# Recognizing a helix, strand and loop surface on a putative Se/S carrier protein

A protein surface that mixes nonpolar side chains, charged groups and exposed backbone poses a problem of compromise. A binder has to displace water from it while compensating the polar groups it buries, using only side chains that its own fold can hold in place. Here the surface belongs to a putative Se/S carrier protein-like domain-containing protein from the Terrabacteria group, and the binder is a helical miniprotein of 75 residues. Every structure described, and every gain, loss or lack of change, is estimated by computation rather than measured.

The target sequence, which may be one domain of the protein: MRAKTLQLLITFSSTVQAMSMETQAHGAGLPGRLIPVPTSITAGCGLAYKAPLDSRAELLALIERADLEPEQVVEMLL

The starting binder: SPKERFVRLFENGFRRNREAFERDPELSASLLKLIMRAMGIEGKEEYAKEFKRVYREKGAEEAFKIYAEVLRQFV

Backbone model:
Amino acid sequence: MRAKTLQLLITFSSTVQAMSMETQAHGAGLPGRLIPVPTSITAGCGLAYKAPLDSRAELLALIERADLEPEQVVEMLL
Amino acid sequence: SPKERFVRLFENGFRRNREAFERDPELSASLLKLIMRAMGIEGKEEYAKEFKRVYREKGAEEAFKIYAEVLRQFV
């Protein structure tokens, strides 16, 4: 049985924004992927970007330079 | 169920962005692949190609019937 690990989760209010996040992150060689938002989170578009915690600084820098608008940035056991 | 919750949240988010997706078949095909990946449905590359072909040949309304087919698998 695989134990849950603490992950970075970035939500967006717009599906277009969420998809842009994944596309640009992968284009920059950064880890992560979109998942259905966990039930414990209220997010408008239903998608969240899940990534390893050690990628936080790089992913936040990407969000800033790409002018993306995240709704929430949280850490969650997944 | 978690899949039913996802479908409801997704439909609300999609509805708010409907015009953007209806005007951009490449973006919409990418979204279809993302949905199929999240649902564990095989054949996402084939569905995405068919979506773009139908969009080009018959317009957005016909192409988005493919979305309806995929979403019904959650319900």

The starting binder cannot be placed on the target with confidence. Each trial modifies the best design so far, called the baseline, and is compared with it.

## The target's helix and the neighbouring loops

Trial 1 makes L9I+N17E, and predicted affinity rises sharply. The binder now takes up a defined position. Its Ile9 rests against target Pro36, Gly46 and Leu47, while its Glu17 lies against target Val16 and hydrogen-bonds to Ser14 and the backbone of Thr15 and Val16. A target helix begins here, and a carboxylate is a natural partner for the free amide groups of a first turn. Either substitution or both may account for the gain, and both enter the baseline.

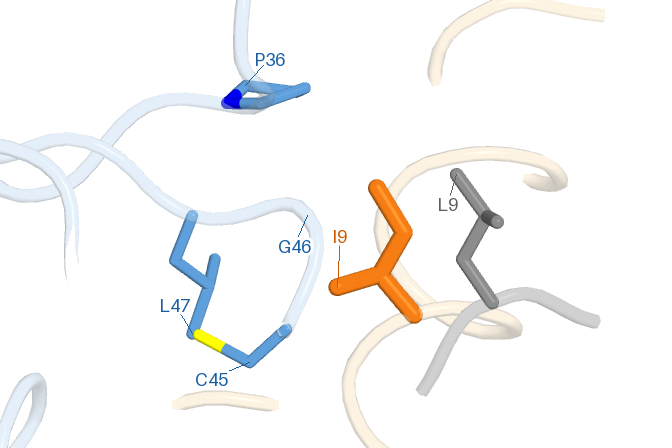
L9I near target Pro36, Cys45, Gly46 and Leu47 (blue), with the old side chain gray, the new one orange and the old binder laid onto the new pose. Dashes in these pictures mark polar contacts in a single prediction; the discussion ignores those that don't recur across predictions.

In trial 2, R5Y+R37E is predicted to bind far worse. Binder Arg5 donates a hydrogen bond to the backbone of target Val37; tyrosine instead lies along Val37, Pro38 and Thr39 and bonds to the backbone of Ile41. Binder Arg37 forms a salt bridge with target Glu22, whereas glutamate, with its charge reversed, finds no lasting partner. The whole binder shifts, and the costs of the two substitutions cannot be separated here.

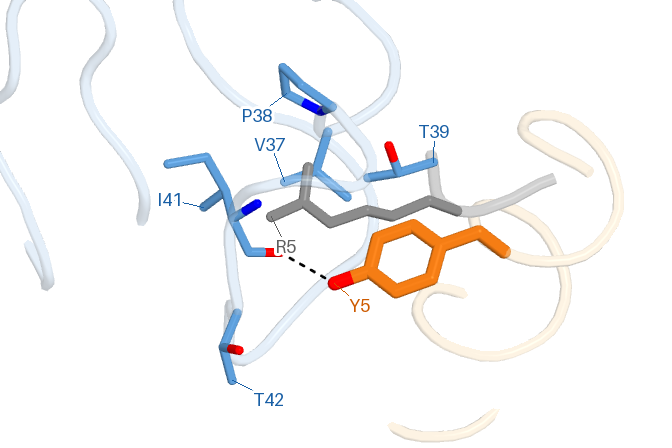
R5Y with target Val37, Pro38, Thr39, Ile41 and Thr42, the old binder superimposed on the new pose.

Trial 3, E17S+R37Y, lowers predicted affinity steeply. The binder gives up both the carboxylate at the start of the target helix and the positive charge facing target Glu22, and it no longer has a reliable placement. These polar contacts may together help to set its orientation.

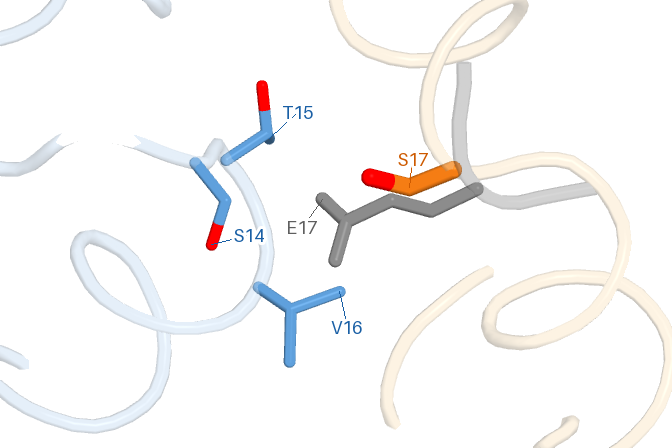
E17S with target Ser14, Thr15 and Val16.

## Around target Pro36 and Leu47

With A38L in trial 4, the design is predicted to bind far better. Binder Ala38 has no persistent contact, but leucine reaches the ring of target Pro36, plausibly burying nonpolar surface that a methyl group leaves open. The rest of the binder adjusts: Arg16 bonds to the backbone of target Gly44, and Leu27 and Leu31 meet target Met19 and Thr15, respectively, although binder Phe6 and Ile9 give up some packing. Leu38 joins the baseline.

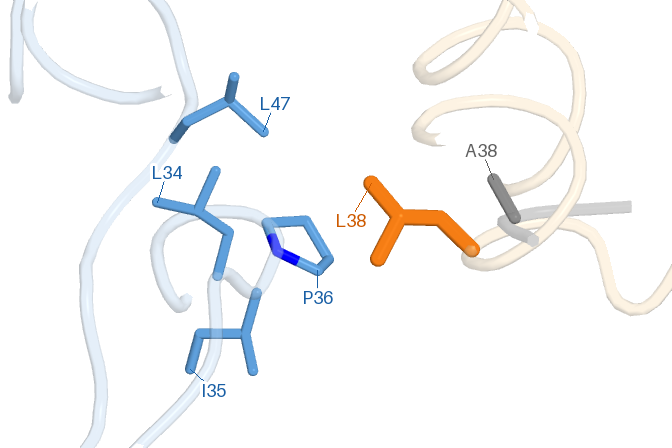
A38L beside target Leu34, Ile35, Pro36 and Leu47.

Trial 5 introduces I9H+R16K, and predicted affinity falls a long way. Binder His9 still meets target Leu47 and bonds to the backbone of Cys45, but it lacks isoleucine's contact with Gly46. Binder Lys16 keeps arginine's charge yet loses the bond to target Gly44. The cost may lie in burying a polar ring, in losing the reach of the guanidinium group, or in both.

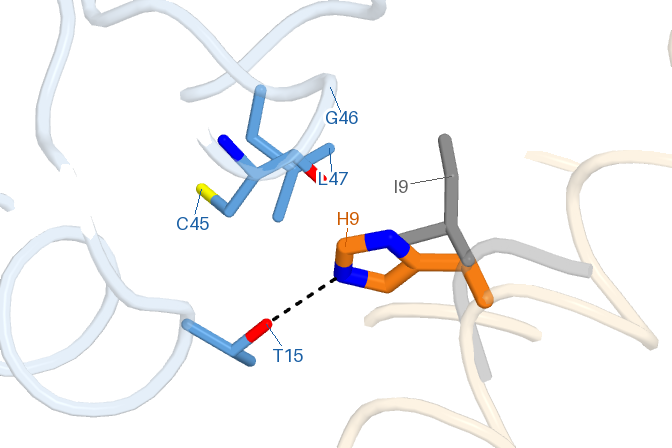
I9H among target Thr15, Cys45, Gly46 and Leu47.

Trial 6, R37L+L38R, gives a design predicted to bind much worse. Binder Leu37 cannot reproduce arginine's salt bridge to target Glu22 or its hydrogen bond to the backbone of target Leu34. Binder Arg38 takes over that backbone bond, but it abandons target Pro36 and approaches the like charge of target Arg33. The composition is unchanged, so the placement of charge and hydrocarbon appears to be what matters.

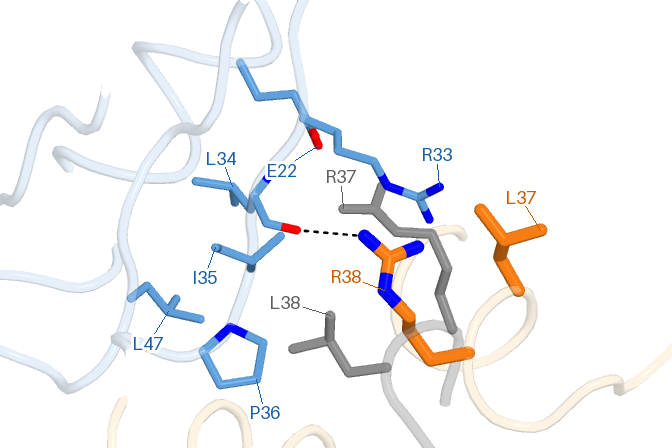
R37L+L38R with target Glu22, Arg33, Leu34, Ile35, Pro36 and Leu47.

## The helix tip, the strand and the periphery

For I9A+E17S, in trial 7, predicted affinity drops heavily. Binder Ala9 only grazes the target loop from Gly44 to Gly46 and no longer reaches Leu47. Binder Ser17 keeps the backbone bonds to target Thr15 and Val16 but loses the one to Ser14. Contacts made by binder Arg5 and Leu27 also lapse, suggesting that the shorter side chains loosen the fit well beyond their own positions.

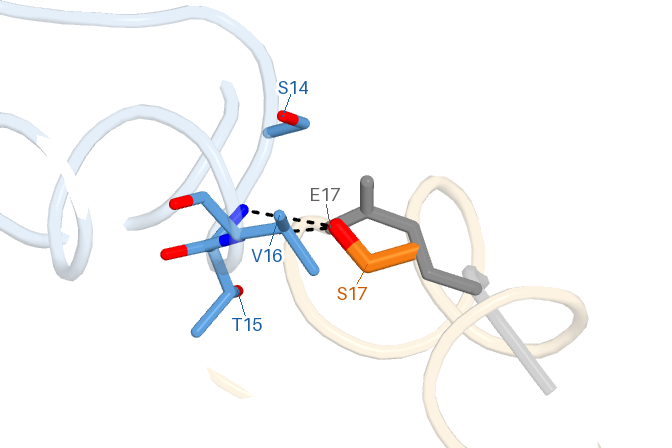
E17S beside target Ser14, Thr15 and Val16.

Trial 8 makes I66E and leaves predicted affinity about the same. Neither isoleucine nor glutamate at this position in the binder's fifth helix has a lasting contact with the target, which probably explains why so large a chemical change is tolerated. The baseline retains Ile66.

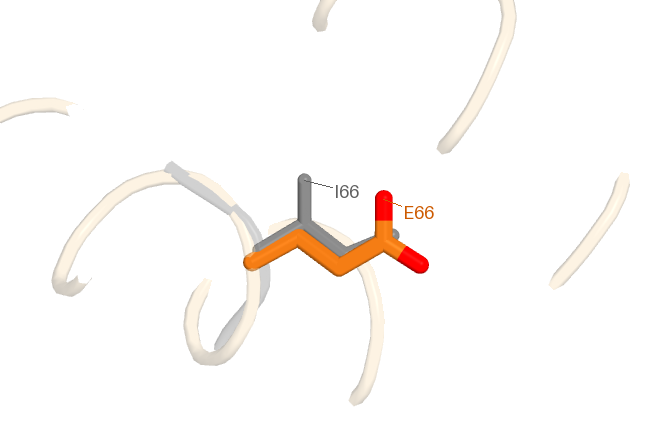
I66E, with no target residue near enough to be drawn.

In trial 9, E17D+L38F is predicted to bind far worse. Binder Phe38 extends beyond target Pro36 to Leu34, Ile35 and Leu47. Binder Asp17, however, one methylene shorter than glutamate, still touches target Val16 but loses the hydrogen bonds at the helix tip. Lost reach is a plausible cause, though the bulky ring may also disturb the fit. Broader contact at one position does not guarantee a better interface.

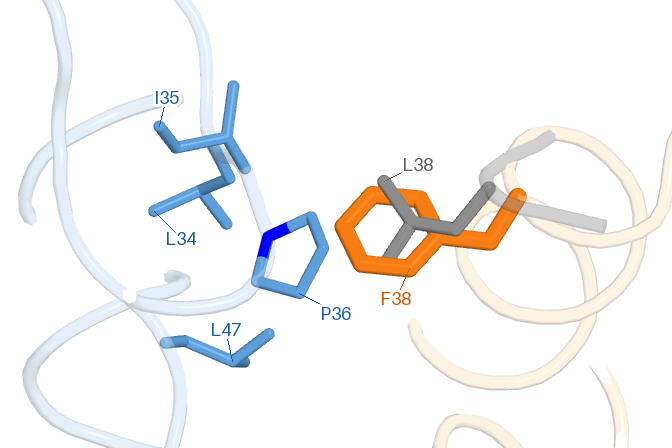
L38F with target Leu34, Ile35, Pro36 and Leu47.

## The backbone of the target's loops

Trial 10 takes R5Y alone, and predicted affinity falls sharply. Binder Arg5 lies against target Val37 and bonds to its backbone, whereas tyrosine contacts Thr39 and bonds to the backbone of Ile41. Binder Ile9 and Leu31 also lose touch with target Leu47 and Thr15, respectively. This substitution is therefore costly even without the charge reversal that accompanies it in trial 2.

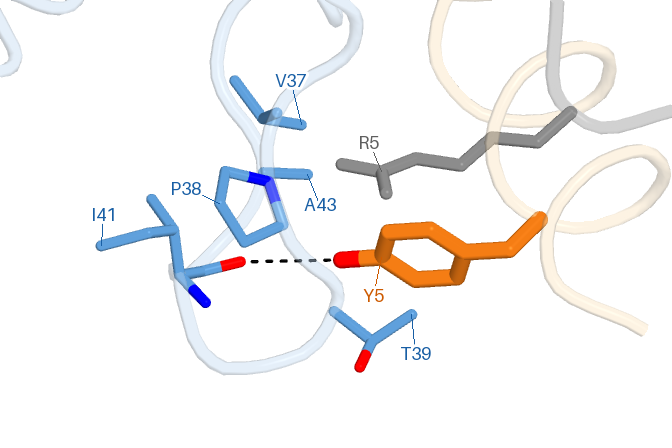
R5Y near target Val37, Pro38, Thr39, Ile41 and Ala43, the old binder overlaid on the new pose.

R5A, in trial 11, is predicted to bind much worse. Alanine touches target Pro36 but has no side-chain donor for the Val37 backbone, and binder Phe6 and Leu27 lose packing. Since both a large aromatic and a small aliphatic replacement fare poorly, the position seems to depend on arginine's long, flexible hydrogen-bond donor.

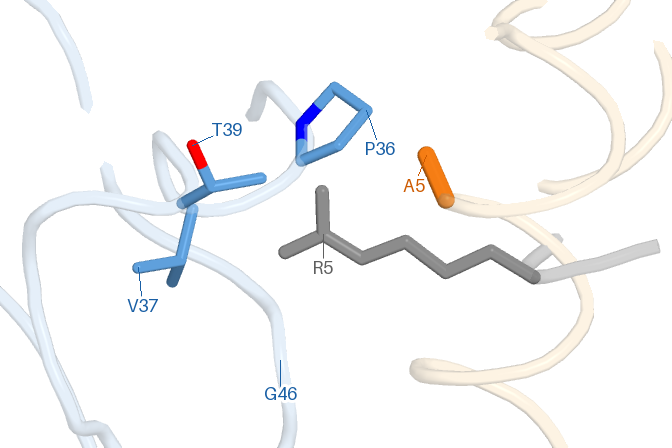
R5A with target Pro36, Val37, Thr39 and Gly46.

Trial 12 combines R16M+S30E, with a large fall in predicted affinity. Methionine cannot donate the hydrogen bond that binder Arg16 makes to the backbone of target Gly44, and it makes no regular contact. Binder residue 30 only brushes target Met19, whether serine or glutamate. The missing bond, also absent in trial 5, is the more visible explanation, but the added negative charge may contribute.

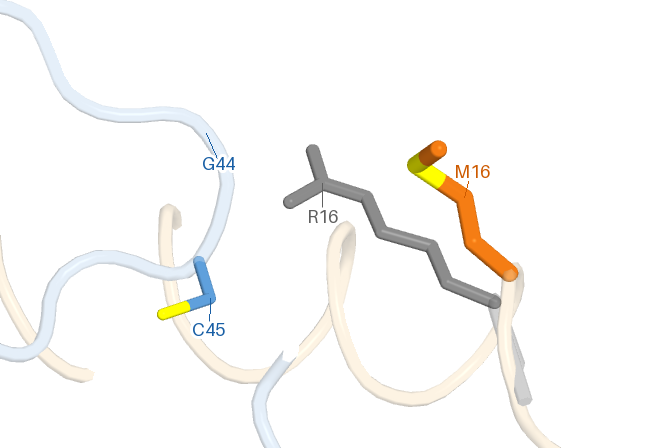
R16M near target Gly44 and Cys45.

## Along the face of the target's helix

Under E17L+L31W, in trial 13, predicted affinity declines steeply. The binder has no dependable position, so only the old contacts can be described. Leucine cannot make the side-chain hydrogen bonds of binder Glu17, and tryptophan may be too large for the space where binder Leu31 meets target Thr15 and Met19. Either could unsettle the complex.

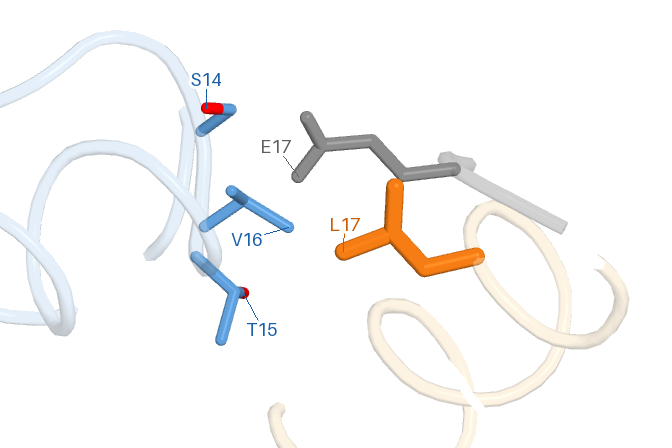
E17L with target Ser14, Thr15 and Val16.

Trial 14, G13N, is predicted to bind far worse. Binder Gly13 scarcely meets target Thr15, while asparagine presses against Thr15 and Cys45 and bonds to the Cys45 backbone. Binder Glu17 rearranges, gaining contacts with target Thr15 but losing its bond to Ser14 and its packing against Val16. Binder Ile9 also leaves target Gly46. Glycine probably serves by leaving room for its neighbours to settle.

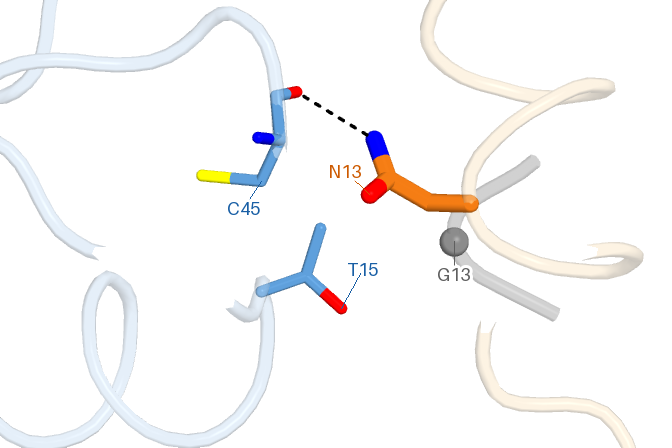
G13N beside target Thr15 and Cys45.

In trial 15, S30P greatly reduces predicted affinity. Both side chains make only glancing contact with target Met19, though binder Leu27 now loses its packing against that residue. The contacts alone explain little. Proline lacks an amide hydrogen and may distort the binder's third helix, which carries several interface residues.

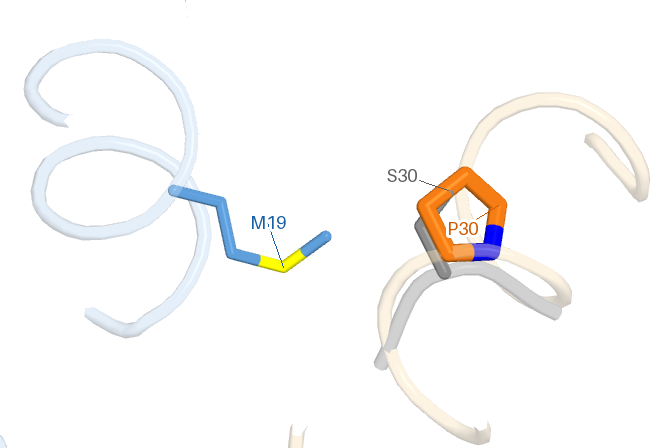
S30P near target Met19.

## The nonpolar centre

Trial 16 makes I9F+A20G, and the design is predicted to bind much worse. Binder Phe9 keeps contact with target Leu47 but exchanges Gly46 for Thr15, which binder Leu31 no longer reaches. Binder Gly20 loses alanine's faint contact with target Val16. The ring may crowd the interface, and glycine may weaken the binder's second helix; this pairing cannot distinguish the two.

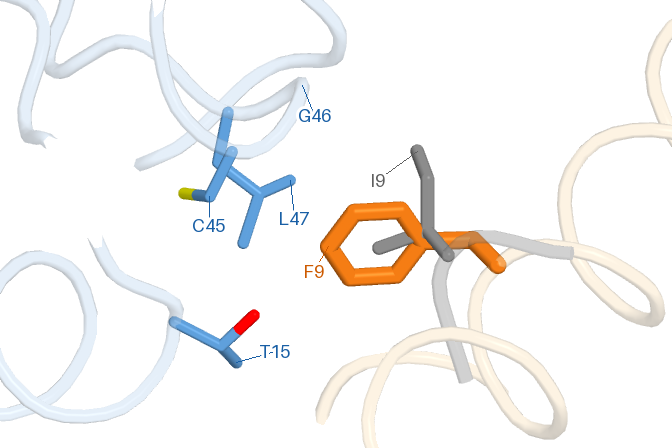
I9F among target Thr15, Cys45, Gly46 and Leu47.

With F6V+I66E in trial 17, predicted affinity rises. Binder Val6 rests on target Pro36, as phenylalanine does, and binder Ile9 regains its own contact with that proline. Binder Glu66 remains away from the target. Because I66E alone makes little difference to the same baseline, F6V is the likely source of the gain, perhaps because the smaller side chain lets Ile9 move closer. Both substitutions are carried forward.

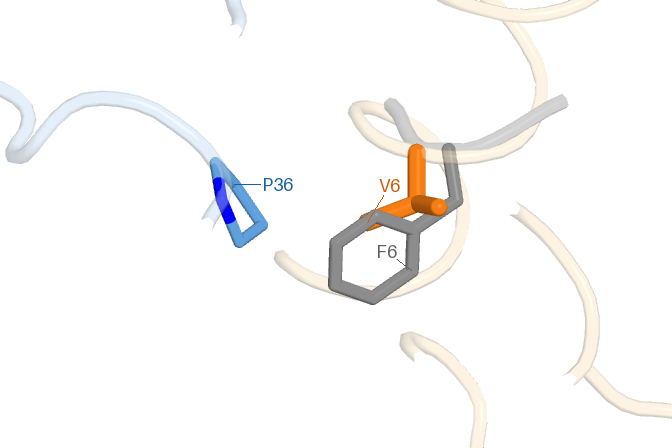
F6V beside target Pro36.

Trial 18, L34F+L38V, brings a steep fall in predicted affinity. Binder Leu34 contacts the target's own Leu34, and phenylalanine extends that contact to target Ile35 and Leu47. Binder Val38 still touches target Pro36, but binder Val6 and Ile9 both lose it. The larger ring may wedge the first helix away, or valine may fill leucine's space poorly.

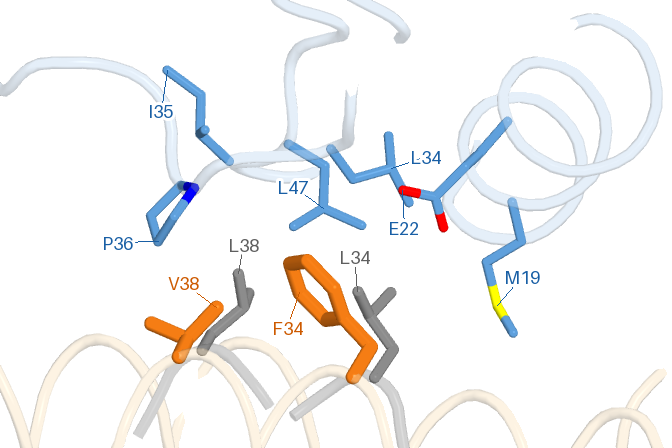
L34F+L38V with target Met19, Glu22, Leu34, Ile35, Pro36 and Leu47.

## The interface as a whole

The best design overall is that of trial 17, which differs from the start by F6V+L9I+N17E+A38L+I66E. It is predicted to bind far better than the starting binder, and its interface is modelled with confidence.

Its sequence: SPKERVVRIFENGFRREREAFERDPELSASLLKLIMRLMGIEGKEEYAKEFKRVYREKGAEEAFKEYAEVLRQFV

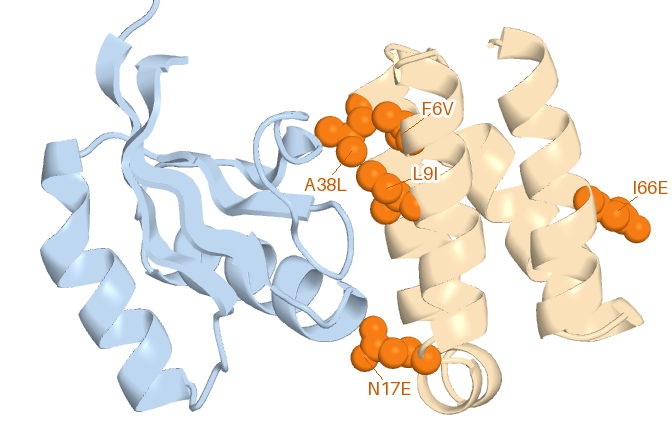
The whole final complex, with the target pale blue, the binder pale orange and the side chains that differ from the start as orange spheres.

The predictions favor a binder that surrounds target Pro36 with medium-sized aliphatic side chains: valine at 6, isoleucine at 9 and leucine at 38, where the evidence is most direct. Binder Phe21, Leu27 and Leu31 cover the target helix around Thr15, Val16 and Met19, and binder Leu34 meets the strand.

Around this packing, they favor long polar side chains that reach the target's backbone. Binder Glu17 caps the start of the target helix, Arg5 bonds to target Val37, Arg16 bonds to target Gly44, and Arg37 engages both the backbone of target Leu34 and the charge of target Glu22. Of these, only Arg5 is tested by single substitutions, so the case for the others rests on paired changes and modelled contacts.

The predictions disfavor replacing binder Gly13 with a side chain as large as asparagine, or putting proline at position 30. Less directly, they argue against shortening Glu17, moving or reversing the charge at 37, and placing bulky aromatics at 6, 9, 31, 34 or 38. On this surface, an added contact is expected to help only when the existing backbone hydrogen bonds and the close fit around target Pro36 survive it.